Researcher: A loop tryptophan stands out at the site on our target, a type II toxin-antitoxin system prevent-host-death family antitoxin from Mycobacteriaceae. The binder is a nanobody, and numbering runs sequentially along each chain.

Target: MHISVTTIGIGQLRSDTRCYLDRAESGEVFEVLRRGKPVARLRKVDHSQHVHGNKVSLADLRACAGRLLGRVAAGETITIEHHGRPVAALQPWALPERVEPSRIQAGYGHTAVS

Starting binder: QVQLQESGGGLVQPGGSLRLSCAASGSLSSMSVVGWYRQAPGKQRELVAAINSNGITFYADSVKGRFTISRDNAKNTVYLQMNSLKPEDTAVYYCTAYDALTNRGYWGQGTQVTVSS

Computed backbone of the complex, before any changes:
Amino acid sequence: MHISVTTIGIGQLRSDTRCYLDRAESGEVFEVLRRGKPVARLRKVDHSQHVHGNKVSLADLRACAGRLLGRVAAGETITIEHHGRPVAALQPWALPERVEPSRIQAGYGHTAVS
Amino acid sequence: QVQLQESGGGLVQPGGSLRLSCAASGSLSSMSVVGWYRQAPGKQRELVAAINSNGITFYADSVKGRFTISRDNAKNTVYLQMNSLKPEDTAVYYCTAYDALTNRGYWGQGTQVTVSS
């Protein structure tokens, strides 16, 4: 199976916010570009990580996408809520900080990523 | 699960060229992003080049026009062609791959590139 990650711009995210949030909640993953550079990934909520994080409403995202993407590019993960329910998350485009356990084979200790 | 192994690093004179290769033990075609990071001593790790599953490329401004990323899914390999190398390109270069479905990132052990006369 070939995995395809959809690329969108900040303008698309602002103008069709609800549509992209619904698709992310259903399992689609988006890479968000700002000025041609990937800055964020939009995906469904990972409840093990996002339950206690920064939360914004759908309306906040639509109104303040640029500022929110700036915070995400700086390392924040932001949970997006609709009617108080988490529906999606914006995470940094850089790889997750977690090291995949199967990669530790040459005696490397802890390699931080991001 | 994917394991990544870099090759092609070494010592090169300023203005020279190197081609880094990254062989993967699993399918790279299933990865949403593959790319290269580098880290020089005392500096933060920076993204050098990346290519997503749709073929969209990213290059750091410092390497634009000199470095080219490509992937060969048939050989399960990603390449970084580095031309017109400068001393400031000296760093450990890491191959990276990201699987957006599992939210897992994979990194190689790194390969040293040294640009020095």

Modeller: However plausible they look, the structures and binding effects here are all computed, not measured.

Researcher: The binder's Y98, in CDR3, lies against target R41 and hydrogen-bonds to R43 and Q91. Does Y to M at position 98 make the binder stick better?

Modeller: No, predicted binding is worse, and the variant cannot be placed reliably. Methionine lacks the ring and hydroxyl that probably sustain those contacts.

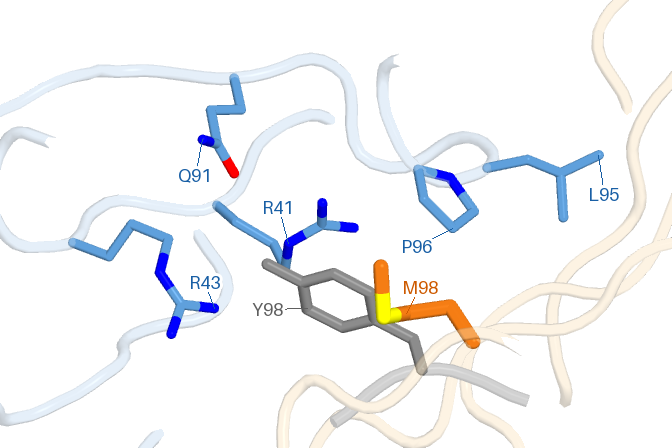
Y to M at position 98, with the old side chain gray, the new one orange, and target R41, R43 and Q91 blue. Each close-up shows one of several predicted models, with close polar atoms joined by dashes; some don't hold up in repeat predictions, and the text doesn't count them.

Researcher: The binder's Y106, also in CDR3, has no consistent target contact. Tell me what Y to W at position 106 does to affinity.

Modeller: It leaves predicted affinity about unchanged, with an uncertain pose. A larger ring may have little to engage here. The starting design remains our baseline.

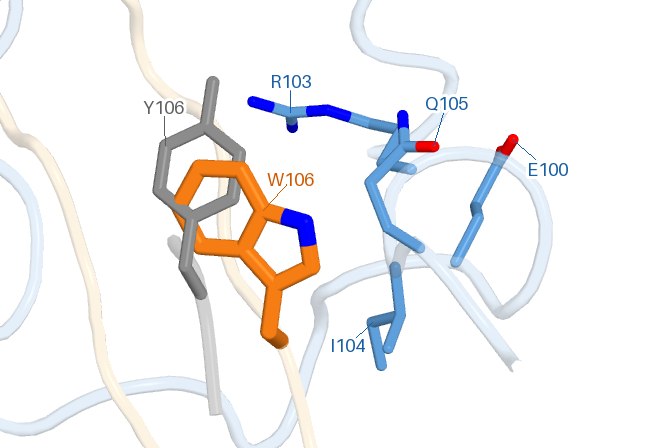
Y to W at position 106, with target E100, R103 and I104.

Researcher: Binder Y98 meets target R41, R43 and Q91, while R104 in CDR3 has no regular partner. What do Y to E at position 98 and R to Y at position 104 do to the strength of the complex?

Modeller: They are predicted to weaken it, and no dependable pose emerges. Glutamate might seem suited to the target's arginines, but its charge may not replace an aromatic face. Either mutation could be responsible.

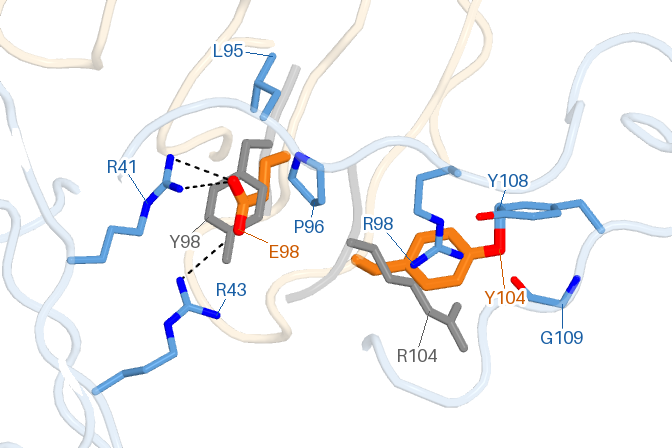
Y to E at position 98 and R to Y at position 104, with target R41, R43 and R98.

Researcher: In CDR1, V33 rests on that target tryptophan, W93. Classify V to S at position 33 as affinity-enhancing, affinity-reducing or neutral.

Modeller: Strongly affinity-enhancing, by prediction. S33 hydrogen-bonds to target R41 and the binder shifts. Its F58 now reaches target L33, its N103 bonds to Q91, and its W107 meets R98. A smaller, polar side chain may let the whole face settle better. This becomes the baseline.

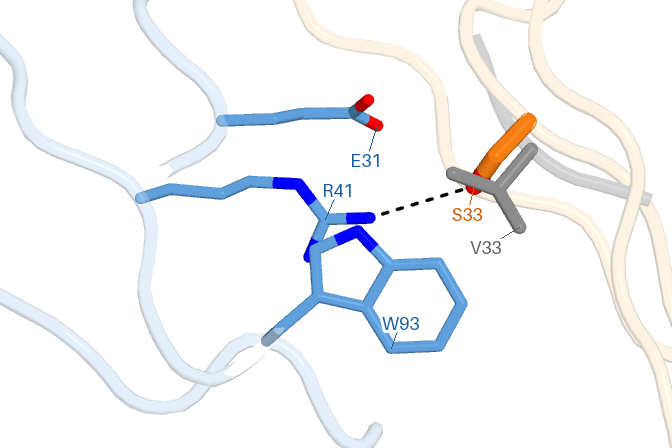
V to S at position 33, with target E31, R41 and W93.

Researcher: Binder S33 now bonds to target R41, while Y98 lies against R41 and L95 and bonds to R43 and Q91. Do S to G at position 33 and Y to R at position 98 bring stronger binding than the baseline?

Modeller: No, predicted binding weakens sharply, with no trustworthy pose. Glycine removes the hydroxyl, and arginine may be repelled by the target's arginines, but their effects cannot be separated.

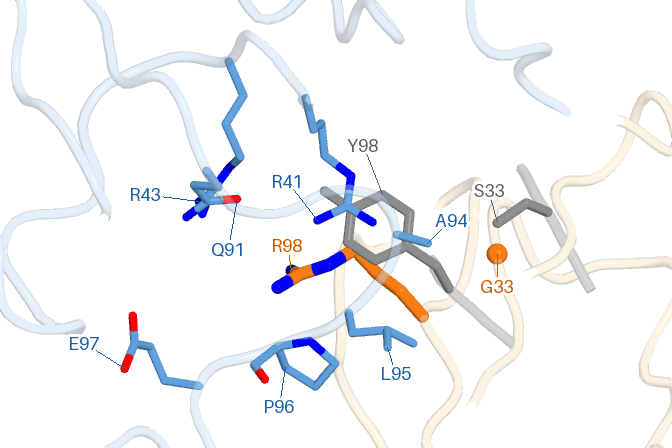
S to G at position 33 and Y to R at position 98, with target R41, R43 and Q91.

Researcher: T96 in CDR3 touches target L95. Does T to L at position 96 make the binder hold on better?

Modeller: No, it makes predicted binding much worse, and the placement is unresolved. Pairing leucines sounds attractive, but the larger side chain may not fit.

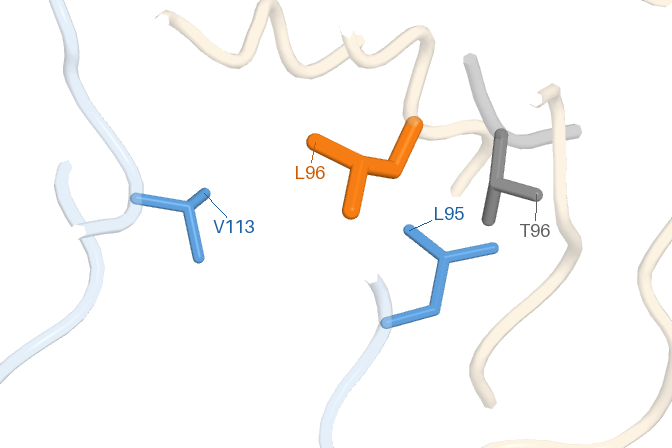
T to L at position 96, with target L95 and V113.

Researcher: S32 in CDR1 touches target V5, and binder Y98 engages R41, R43, Q91 and L95. Tell me what S to W at position 32 with Y to Q at position 98 does to affinity.

Modeller: It lowers predicted affinity greatly. W32 covers target V5, V29 and R41, while Q98 bonds to R41 and touches P96. But the binder moves, losing its S33 bond to R41, its F58 contact with L33 and its D61 salt bridge to K37. The new packing apparently cannot repay those losses.

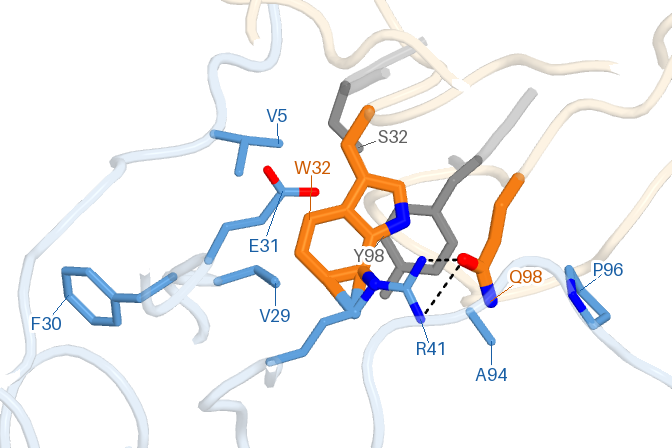
S to W at position 32 and Y to Q at position 98, with target V5, V29, R41 and P96.

Researcher: With binder S32 back against target V5, what does S to T at position 32 do to the strength of the complex?

Modeller: Nothing notable is predicted. T32 only grazes target I3, V5 and E31, so the extra methyl seems to add little. Serine stays.

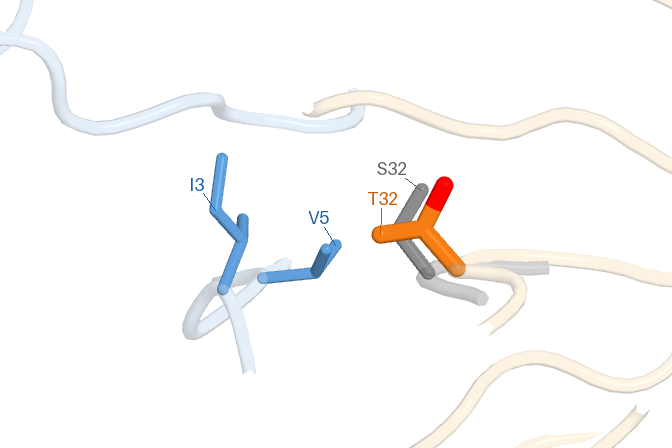
S to T at position 32, with target I3 and V5.

Researcher: N54 in CDR2 bonds to the target's V5 backbone, and N103 in CDR3 touches R43 and bonds to Q91. How would you classify N to H at position 54 with N to G at position 103?

Modeller: Strongly affinity-reducing in the prediction. Without a reliable pose the cause is unclear, though both mutations remove hydrogen-bonding amides, and glycine may loosen CDR3.

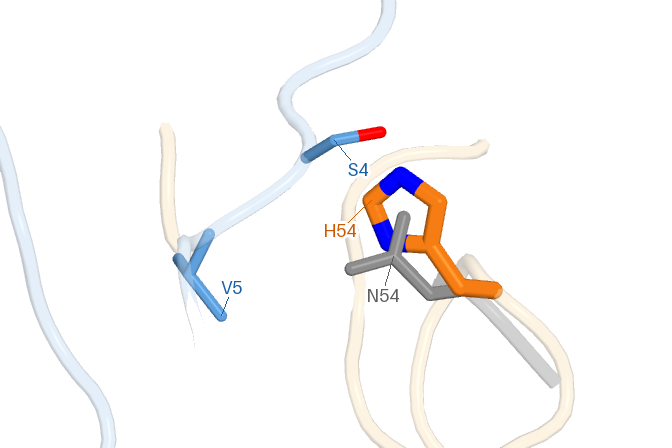
N to H at position 54, laid onto the earlier design's pose, with target S4 and V5.

Researcher: S53 in CDR2 bonds to the target's I3 backbone. A100 in CDR3 touches V29 and bonds through its own backbone to R43. Do S to F at position 53 and A to Y at position 100 bring stronger binding?

Modeller: Yes, stronger binding is predicted. F53 rests on target V5, while Y100 covers V5, V29 and R41, bonds to E31 and keeps the backbone bond. As the pose shifts, binder M31, Y37 and N103 gain contacts with target I3, W93 and D46 respectively, though binder Y37, N52 and N54 lose hydrogen bonds. Covering the valines with rings probably helps, but neither mutation can claim the gain alone. Both join the baseline.

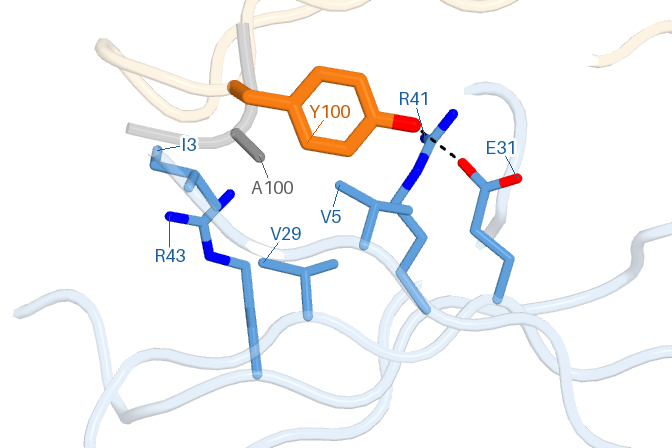
A to Y at position 100, with target V5, V29, E31, R41 and R43.

Researcher: Binder N54 now only brushes target V5, and binder R104 lies against the similarly charged target R98. Do N to W at position 54 and R to Q at position 104 make the binder stick better?

Modeller: No, modelled binding is much worse. W54 hardly reaches V5 either, and Q104 has no lasting contact. The binder shifts, parting its F53 from target V5 and its N103 from D46. Any relief of repulsion seems outweighed by lost contacts.

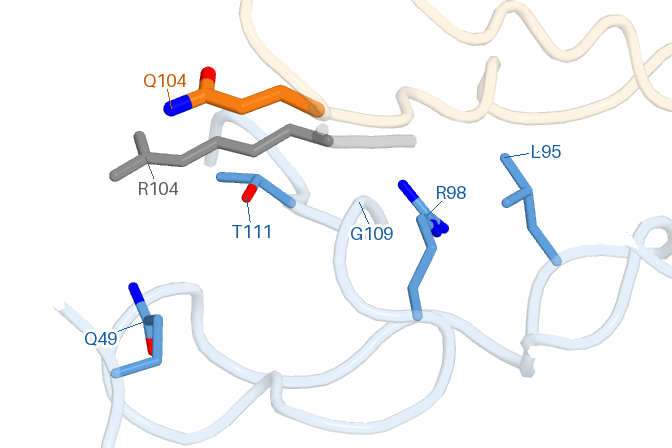
R to Q at position 104, with target L95 and R98.

Researcher: Binder Y98 still sits against target R41 and L95 and bonds to R43 and Q91, while G105 in CDR3 skims L95. Tell me what Y to F at position 98 with G to D at position 105 does to affinity.

Modeller: It lowers computed affinity sharply. F98 keeps only R41, and D105 finds no stable partner. In the shifted pose, binder S33 and N52 gain contacts, but Y37 leaves target W93, and Y100 and N103 lose contacts with R43. The missing hydroxyl may matter, although aspartate could also disturb the loop.

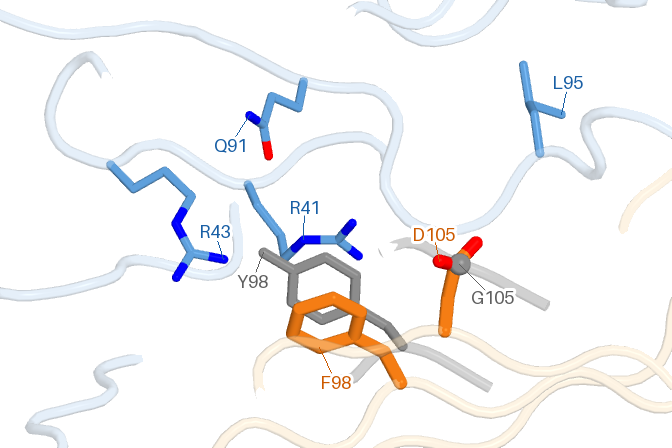
Y to F at position 98 and G to D at position 105, with target R41, R43, Q91 and L95.

Researcher: Neither V34 in CDR1 nor I56 in CDR2 touches the target consistently. What do V to S at position 34 and I to Y at position 56 do to the strength of the complex?

Modeller: They are predicted to strengthen it. S34 just brushes target W93, while Y56 lies on L33 and bonds to the G36 backbone. Binder L47 also reaches target K37, N54 regains its V5 bond, and the W107 backbone bonds to E97. Tyrosine's reach and polar tip offer a plausible explanation, but serine may contribute. Both enter the baseline.

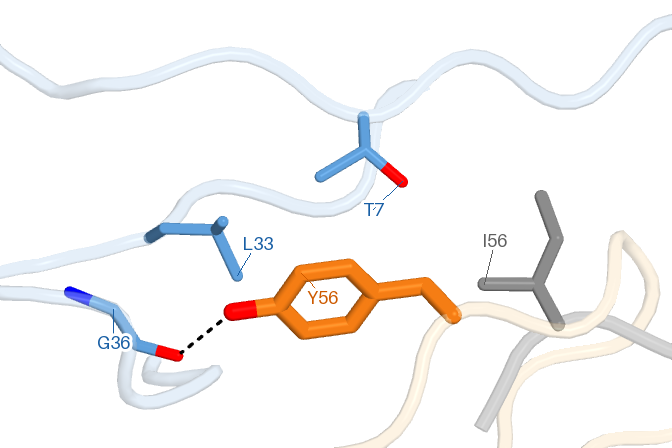
I to Y at position 56, with target T7, L33 and G36.

Researcher: Binder Y100 covers target V5, V29 and E31, bonding to E31 and, through its backbone, to R43. Is Y to R at position 100 enhancing, reducing or neutral?

Modeller: Strongly affinity-reducing, as modelled, with no settled pose. Arginine could in principle pair with E31, but it probably covers the valines less well than a ring and brings positive charge near the target's arginines.

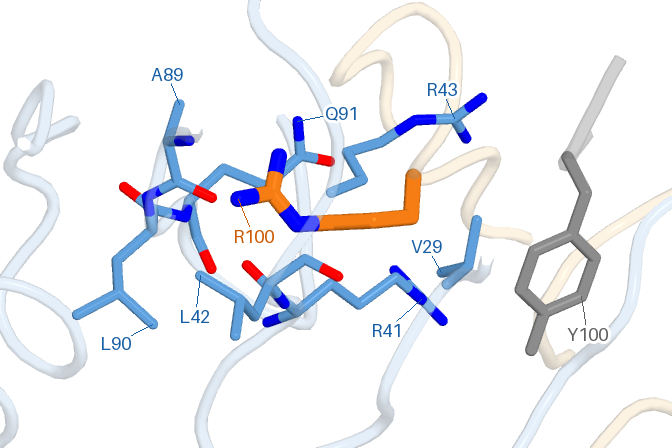
Y to R at position 100, laid onto the earlier design's pose, with target V29, R41 and R43.

Researcher: F58 in CDR2 spans target G36, K37 and P38, and L101 in CDR3 rests on M1 and I3. Do F to M at position 58 and L to Y at position 101 give stronger binding than the baseline?

Modeller: No, binding is expected to weaken greatly. Y101 keeps leucine's partners, but M58 retains only P38. Although binder Y100 gains target R41, L47 loses K37, N54 its V5 bond, and Y56 its L33 contact. The ring at 58 may support its neighbours, though this pair cannot isolate that.

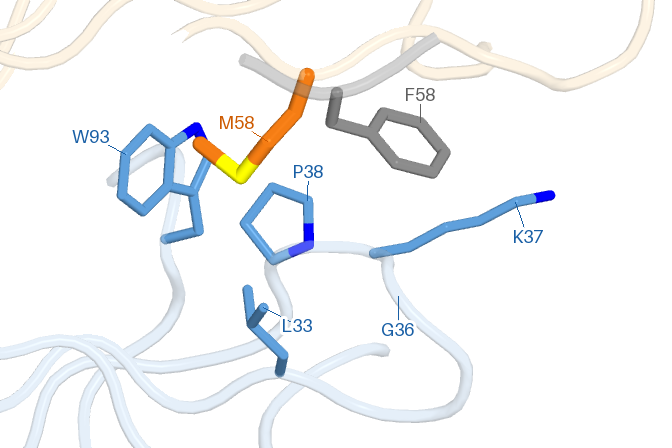
F to M at position 58, with target L33, G36, K37 and P38.

Researcher: Binder Y100 lies over target V5 and V29 and bonds to E31 and R43, while L101 meets M1 and I3. Do Y to F at position 100 and L to R at position 101 make the binder stick better?

Modeller: No, predicted binding stays roughly where it was. F100 keeps the packing and backbone bond but loses the E31 hydrogen bond, and R101 only skims M1 and I3. This suggests the ring at 100 matters more than its hydroxyl. The baseline stands.

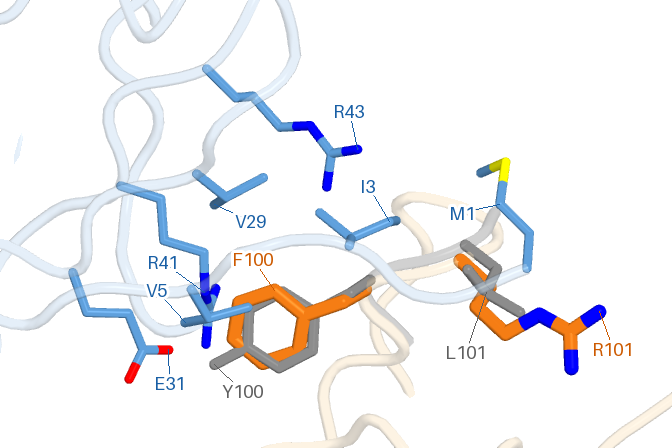
Y to F at position 100 and L to R at position 101, with target M1, I3, V5, V29 and E31.

Researcher: Binder F58 lies along target G36, K37 and P38. Tell me what F to V at position 58 alone does to affinity.

Modeller: It lowers predicted affinity substantially. V58 touches target P38 and W93 in a shifted pose. Binder W107 gains target L95, but L47 loses K37 and P38, and N54 loses its V5 bond. Valine is probably too short to span the surface that phenylalanine covers.

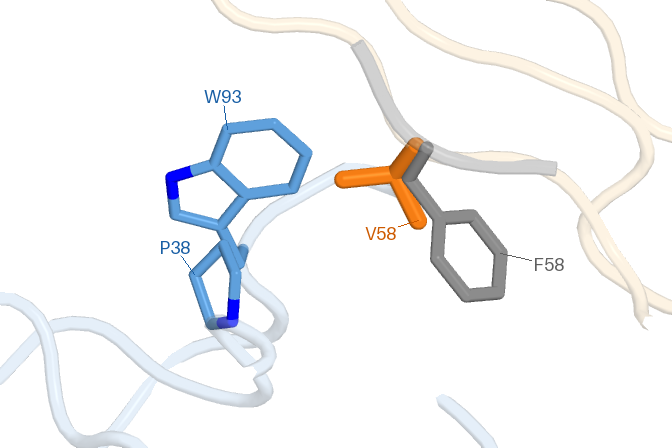
F to V at position 58, with the old binder laid onto the new pose, beside target P38 and W93.

Researcher: Binder Y98 engages target R41, R43, Q91 and L95, and L101 touches M1 and I3. What do Y to W at position 98 and L to A at position 101 do to the strength of the complex?

Modeller: They weaken it in the prediction. W98 lies against target R41, L95 and Y108 without tyrosine's hydrogen bonds, and A101 scarcely reaches I3. The binder moves, its M31 trading target I3 for V5 and its F53 gaining T6 and E31, while N54 and Y100 lose their bonds to V5 and R43. Aromatic bulk alone seems insufficient at 98, though alanine may share the blame.

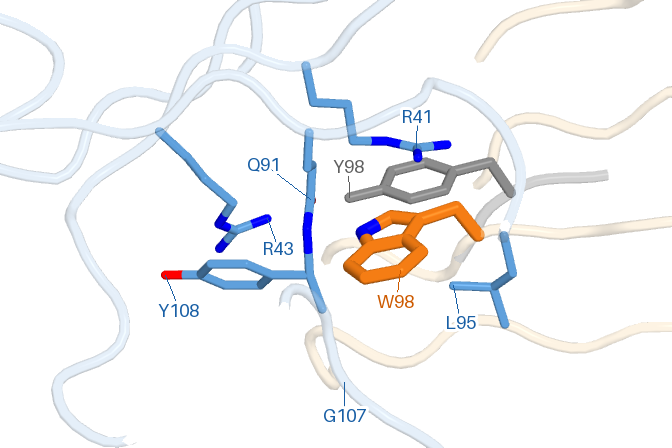
Y to W at position 98, with target R41, R43, Q91, L95 and Y108.

Researcher: Binder S34 grazes target W93, and Y106 now rests on target E97. How would you classify S to G at position 34 with Y to H at position 106?

Modeller: Neutral, by prediction. G34 still grazes W93, H106 touches E97 only lightly, and binder S33 regains a bond to target R41. Either the replaced side chains contribute little or small effects cancel. Neither mutation is kept.

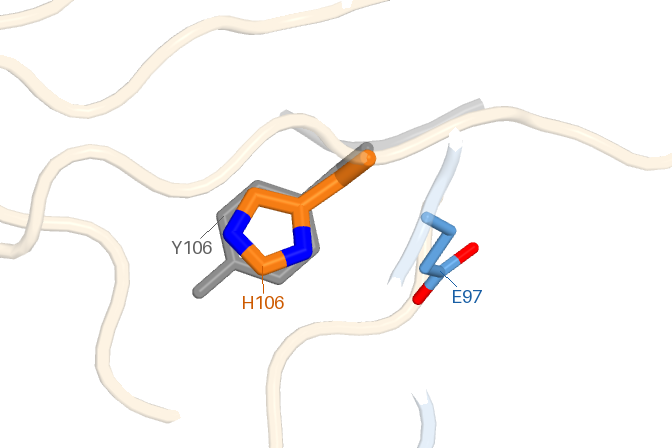
Y to H at position 106, with target E97.

Researcher: Which design is best overall?

Modeller: The one carrying V to S at positions 33 and 34, S to F at position 53, I to Y at position 56 and A to Y at position 100. It is predicted to bind far better than the start, with a confidently modelled interface.

Final binder: QVQLQESGGGLVQPGGSLRLSCAASGSLSSMSSSGWYRQAPGKQRELVAAINFNGYTFYADSVKGRFTISRDNAKNTVYLQMNSLKPEDTAVYYCTAYDYLTNRGYWGQGTQVTVSS

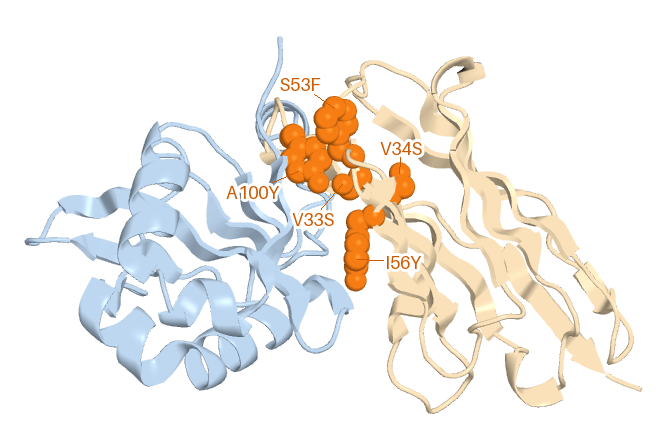
The whole final complex, with the target pale blue, the binder pale orange and side chains that differ from the start as orange spheres.

Researcher: What does this target want from a binder?

Modeller: The predictions favor aromatic rings in CDR2 and CDR3. Tyrosine at binder position 98 lies against target R41 and L95 while bonding to R43 and Q91. Phenylalanine at 58 spans target G36 to P38. A ring at 100 covers target V5 and V29, with its hydroxyl apparently optional. Binder F53 and Y56 extend the packing to target V5 and L33, though each arrives with a partner mutation, and binder Y37 and A50 meet target W93.

They also favor small, polar side chains in places: serine over valine at 33, although its bond to target R41 comes and goes, and threonine over leucine at 96. They argue against replacing Y98, removing the ring at 58 or putting arginine at 100. Less certainly, since only paired mutations test them, they favor keeping the binder's N54, N103 and R104.